# Designing a nanobody against a Eubacteriales recombinase family protein

This site on a recombinase family protein from Eubacteriales mixes hydrophobic side chains with charged and polar ones across helices, strands and loops. A binder has to cover the greasy surface without stripping water from polar groups that it cannot pair with.

Target sequence: METPVRIAIYTRVDTADQADIAFNFQERLLEAYAKKQGYEVVVSIRDIGNGLSCDRLGLNALLEISPHQVQGVLVKNVDRIGRDLIQVKNWIEQFETPGRKVLSMDDSMTFIRAIQRS

Starting nanobody (VHH): QVQLVESGGGLVQPGGSLRLSCAASGSTSSILIMGWYRQAPGEQRESVASMLLRYPPDYADSVKGRFTISRDNAKNTVALQMNSLKPEDTAVYYCHAFSYSGGRMEHYWGQGTQVTVSS

All structures and outcomes here come from computation, and no affinity has been measured. Residues are numbered sequentially along each chain, not by an antibody scheme. Each round changes the binder and is compared with the baseline, the best design so far.

## Round 1

R104->L, in CDR3, lowers predicted affinity. The arginine only grazes target L57, and the leucine variant cannot be placed confidently on the target. So slight a contact does not explain the loss. The starting design remains the baseline.

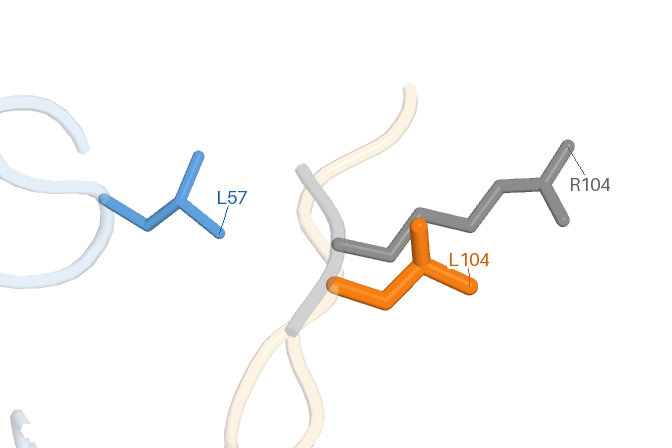
R104->L beside target L57, with the old side chain gray, the new one orange and target residues blue. Throughout, dashed lines are the polar contacts of just the one model drawn; the text follows the consensus of the predictions, so the two can differ.

## Round 2

With L32->R in CDR1, the model finds the nanobody less likely to bind. The leucine lightly touches target V43 and I45, while the variant has no reliable pose. A long, charged side chain may suit these hydrophobic neighbours poorly. The binder keeps L32.

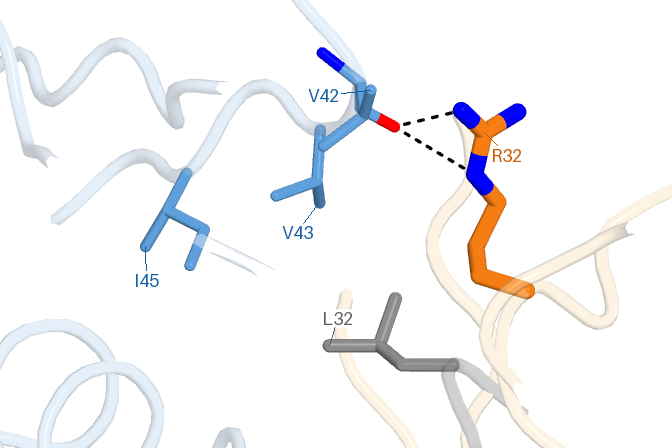
L32->R with target V42, V43 and I45.

## Round 3

Y55->E, in CDR2, raises predicted affinity and gives a new baseline. The tyrosine rests against target E40 and V42. Glutamate keeps the V42 contact and forms a salt bridge with target R6, although it also sits near the like charge of E40. Pairing with an opposite charge plausibly outweighs that repulsion.

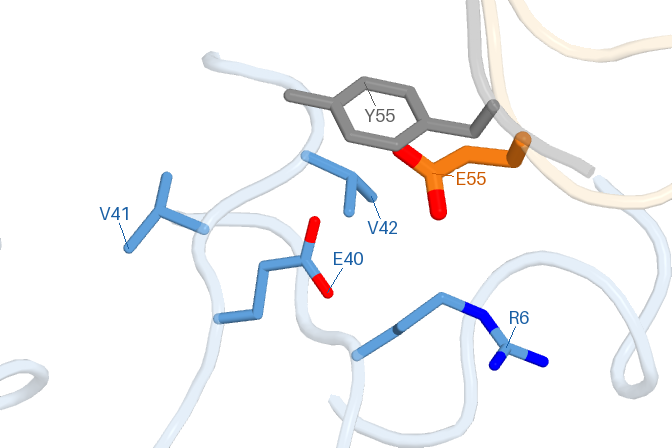
Y55->E with target R6, E40, V41 and V42.

## Round 4

Together, L53->F, G103->F, M105->E and H107->T make predicted affinity much lower, and all are dropped. In the baseline, binder L53 lies against target V43 and M105 against target N60 and A61, while binder G103 and H107 skim target L57 and E64, respectively. The variant has no dependable pose. Added bulk or a new negative charge near target E64 could be responsible, but neither is tested alone.

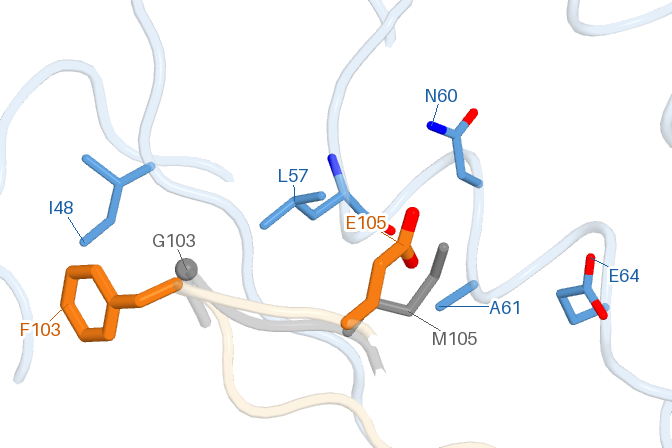
M105->E and G103->F with target I48, L57, N60, A61 and E64.

## Round 5

F98->L, in CDR3, leaves the design far less likely to bind, by the model. The phenylalanine sits against A61 and E64 on a target helix, and with leucine the model settles on no convincing complex. Since leucine is also hydrophobic, the ring's size or flat face probably matters. F98 stays.

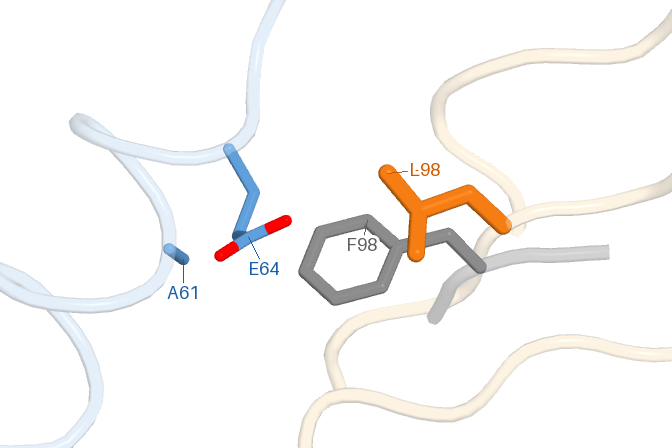
F98->L with target A61 and E64.

## Round 6

Predicted affinity falls sharply with S50->L, E55->I, M105->G and H107->R, so the baseline stands. The changes remove the binder's S50 hydroxyl, which hydrogen-bonds to target Q69, the charge that pairs with target R6, and the side chain covering target N60 and A61. Binder H107 has only a marginal contact with target E64 to lose. The variant's placement is uncertain, and no single change can be blamed.

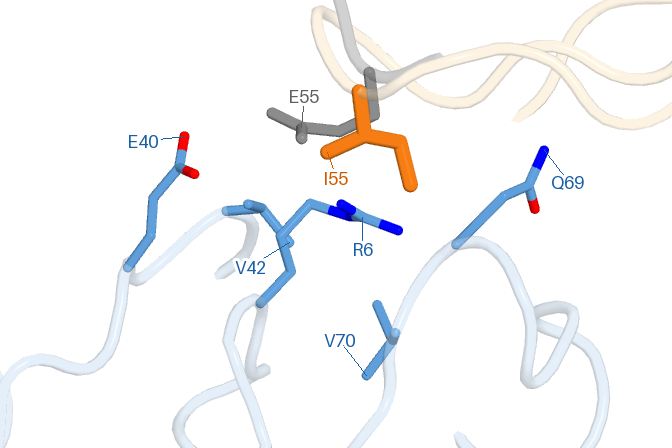
E55->I, with the variant laid onto the baseline pose, near target R6, E40, V42, Q69 and V70.

## Round 7

The model rates a variant with S50->G, L53->V, D58->H and F98->K much less likely to bind, and it is set aside. In the baseline, binder S50 hydrogen-bonds to target Q69, D58 does so to target S66 and H68, and L53 contacts target V43. No trustworthy pose emerges for the variant. Losing the F98 ring from target A61 and E64 might suffice, given round 5, but the other changes may contribute.

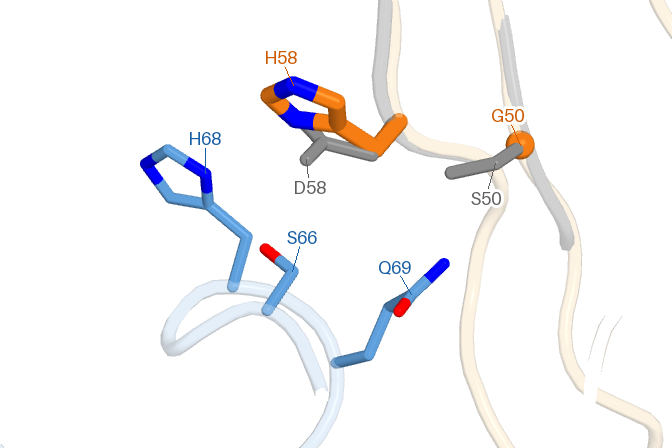
D58->H and S50->G, with the variant laid onto the baseline pose, near target S66, H68 and Q69.

## Round 8

P56->I, in CDR2, gives much higher predicted affinity and is carried forward. Proline hardly reaches target Q69, whereas isoleucine nestles against target R6, V42 and Q69 and makes a backbone hydrogen bond to Q69. Replacing proline frees a backbone NH and supplies a branched hydrophobic side chain, and both may help.

Other contacts shift too. Binder L32 and L52 now meet target I65, and D58 presses against target S66. Binder E55 loses both its contact with target V42 and its unfavorable closeness to target E40.

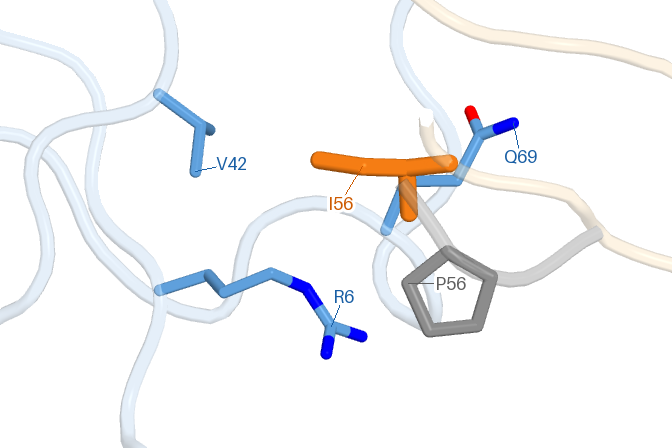
P56->I with target R6, V42 and Q69.

## Round 9

After S50->K, in CDR2, predicted affinity is lower. Serine hydrogen-bonds to target Q69, while lysine merely brushes target E64 and Q69 and forms no salt bridge. A short hydroxyl side chain seems to fit this spot better than a long charged one, and S50 is retained.

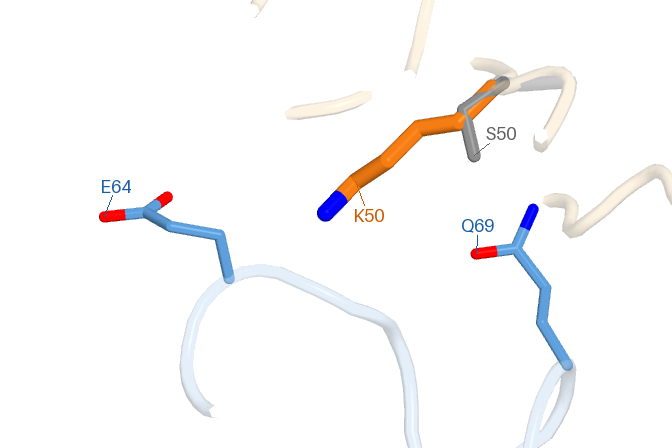
S50->K with target E64 and Q69.

## Round 10

R54->P, E55->R, G102->L and M105->L make the design more likely to bind, by the model, and all four enter the baseline. Binder position 54 has no steady target contact before or after. Binder E55 has none at this stage either, but arginine there forms a salt bridge with target E40.

In CDR3, G102 only skims target R46, whereas leucine lies against target F23, R46, D47 and I48. Binder L105 keeps the contacts with target N60 and A61 and adds L57. Elsewhere, binder L52 gains target V42, L32 and L52 lose target I65, and L53 loses target V43. The new packing at 102 and the salt bridge are plausible sources of the gain, though neither is isolated.

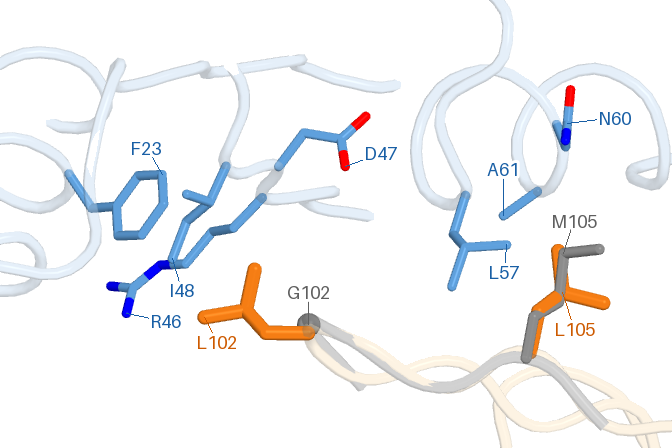
M105->L and G102->L with target F23, R46, D47, I48, L57, N60 and A61.

## Round 11

R104->H leaves predicted affinity about the same. Histidine, like arginine, makes only glancing contact with target L57, which suggests that this side chain adds little directly to the interface. The baseline keeps R104.

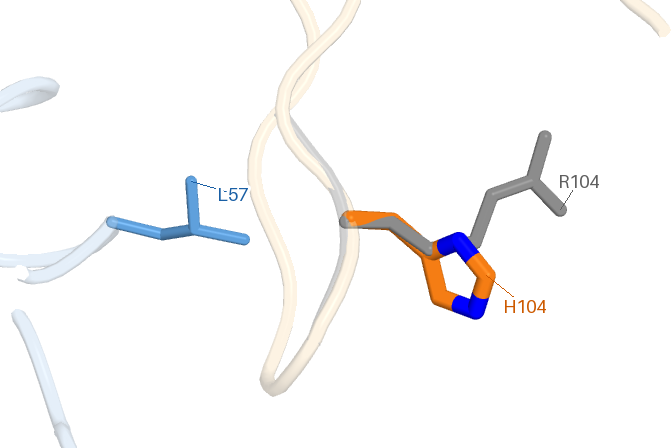
R104->H beside target L57.

## Round 12

With the reversion L105->M, the model finds binding about as likely as before. Methionine still covers target N60 and A61 but gives up L57, while binder L52 regains target I65. Leucine at 105 is therefore unlikely to account for the gain in round 10, though it stays in the baseline.

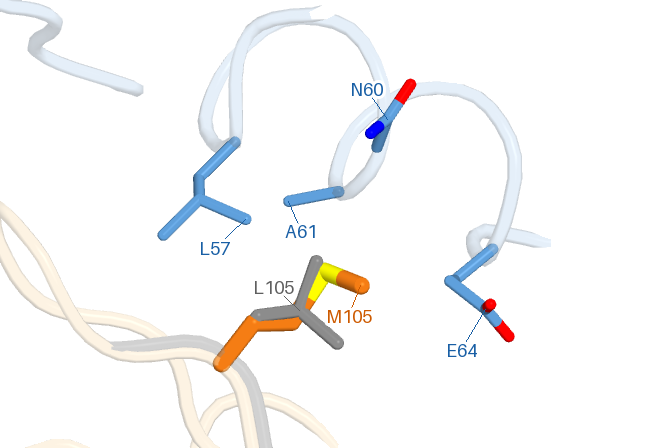
L105->M with target L57, N60, A61 and E64.

## Round 13

R104->E has little effect on predicted affinity and is not adopted. Both side chains just graze target L57, and binder L52 loses its contact with target V42. Tolerance of a charge reversal argues that the loss in round 1 is not simply due to removing a positive charge, although the baselines differ.

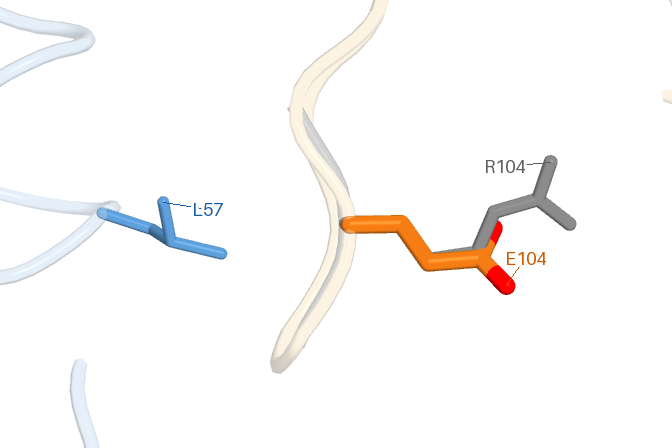
R104->E beside target L57.

## Round 14

Combining L32->V, I56->Y, D58->L and G103->M lowers predicted affinity, and the baseline holds. Binder positions 32 and 103 remain peripheral. Tyrosine at 56 keeps the backbone hydrogen bond to target Q69 and the contacts with R6 and V42, but trades packing against Q69 for packing and a hydrogen bond with target E40. Leucine at 58 still touches target H68 and Q69 but loses the hydrogen bonds to S66 and H68.

In CDR3, H107 gains a hydrogen bond to target E64, Y100 loses one to the backbone of target G58, and L105 slips off target L57. The lost hydrogen bonds may outweigh the new ones, but the four changes cannot be separated.

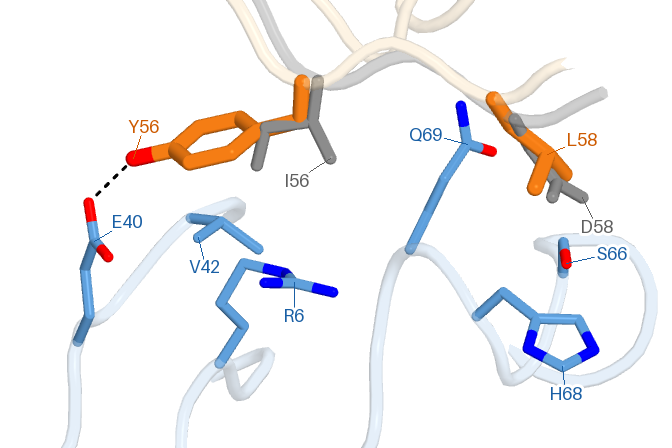
I56->Y and D58->L with target R6, E40, V42, S66, H68 and Q69.

## Round 15

By the model, P57->T in CDR2 makes binding neither more nor less likely. Proline and threonine each scarcely reach target Q69, so this replacement, unlike its neighbour in round 8, creates no new interaction. P57 remains.

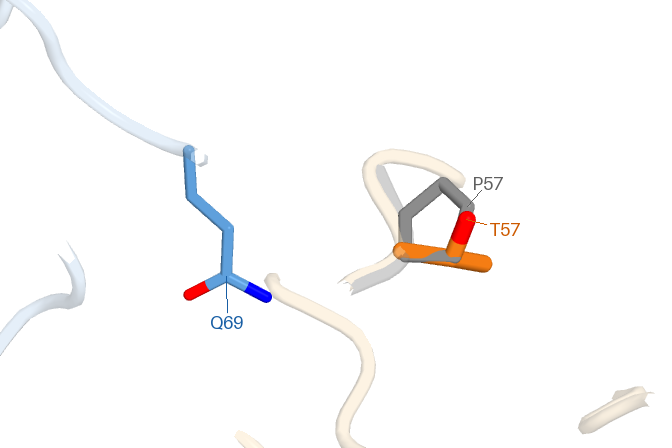
P57->T beside target Q69.

## Round 16

Predicted affinity is essentially unchanged by L105->Q, which is not kept. Glutamine retains target L57 but loses N60 and A61. Binder I33 gains target E64, and binder L52 exchanges target V42 for I65. These shifts may compensate, or position 105 may simply accept several uncharged side chains of similar size.

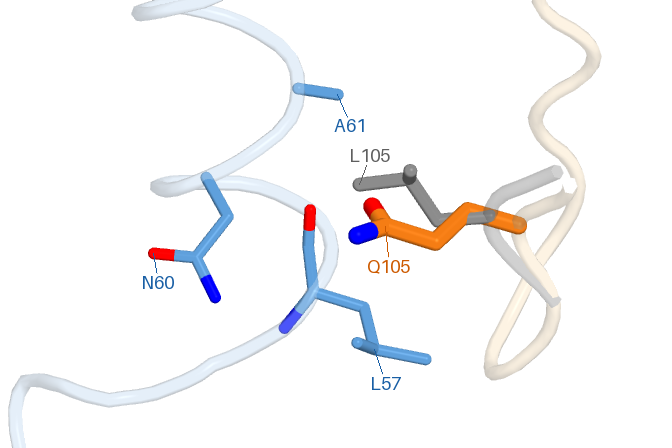
L105->Q with target L57, N60 and A61.

## The resulting design and what the target wants

The best design overall is the baseline from round 10, with far higher predicted affinity than the start. Its net changes are R54->P, Y55->R, P56->I, G102->L and M105->L, and its interface is modelled with confidence.

Final sequence: QVQLVESGGGLVQPGGSLRLSCAASGSTSSILIMGWYRQAPGEQRESVASMLLPRIPDYADSVKGRFTISRDNAKNTVALQMNSLKPEDTAVYYCHAFSYSLGRLEHYWGQGTQVTVSS

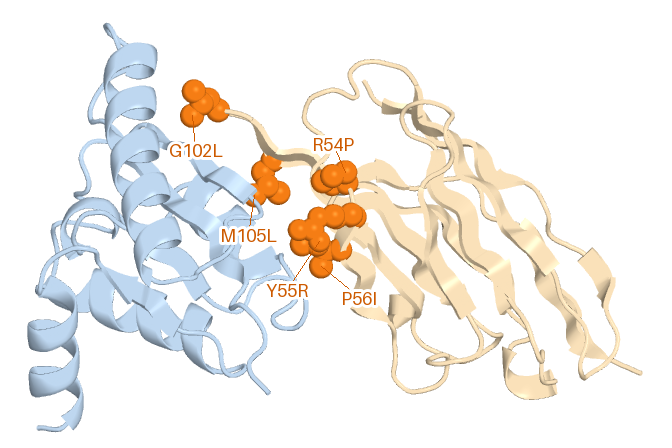
The final complex, with the target pale blue, the binder pale orange and side chains that differ from the start as orange spheres.

The predictions favor a CDR3 that covers the target with aromatic and aliphatic side chains. Binder F98 supplies a ring against target A61 and E64. Binder Y100, never varied, lies against target I45, L57, G58 and A61 and hydrogen-bonds to D47 and the backbones of R46 and G58. Leucine at binder 102 extends coverage to target F23 and I48, while 105 accepts leucine, methionine or glutamine. From CDR1, I33 adds a hydrophobic contact with target I65.

In CDR2, the predictions favor short polar side chains beside hydrophobic ones. Binder S50 hydrogen-bonds to target Q69, and D58 to target S66 and H68. Binder L52 and I56 cover target V42 and Q69, with I56 giving the clearest gain from a single change. Position 55 appears to suit a charged residue that finds a partner: target R6 for glutamate in an early baseline, or E40 for arginine in the final one.

The predictions argue against leucine at binder 98, lysine at 50 and arginine at 32, and, less certainly, against giving up the D58 hydrogen bonds. Leucine at 104 also fares worse, for unclear reasons, while histidine or glutamate there and threonine at 57 make little difference.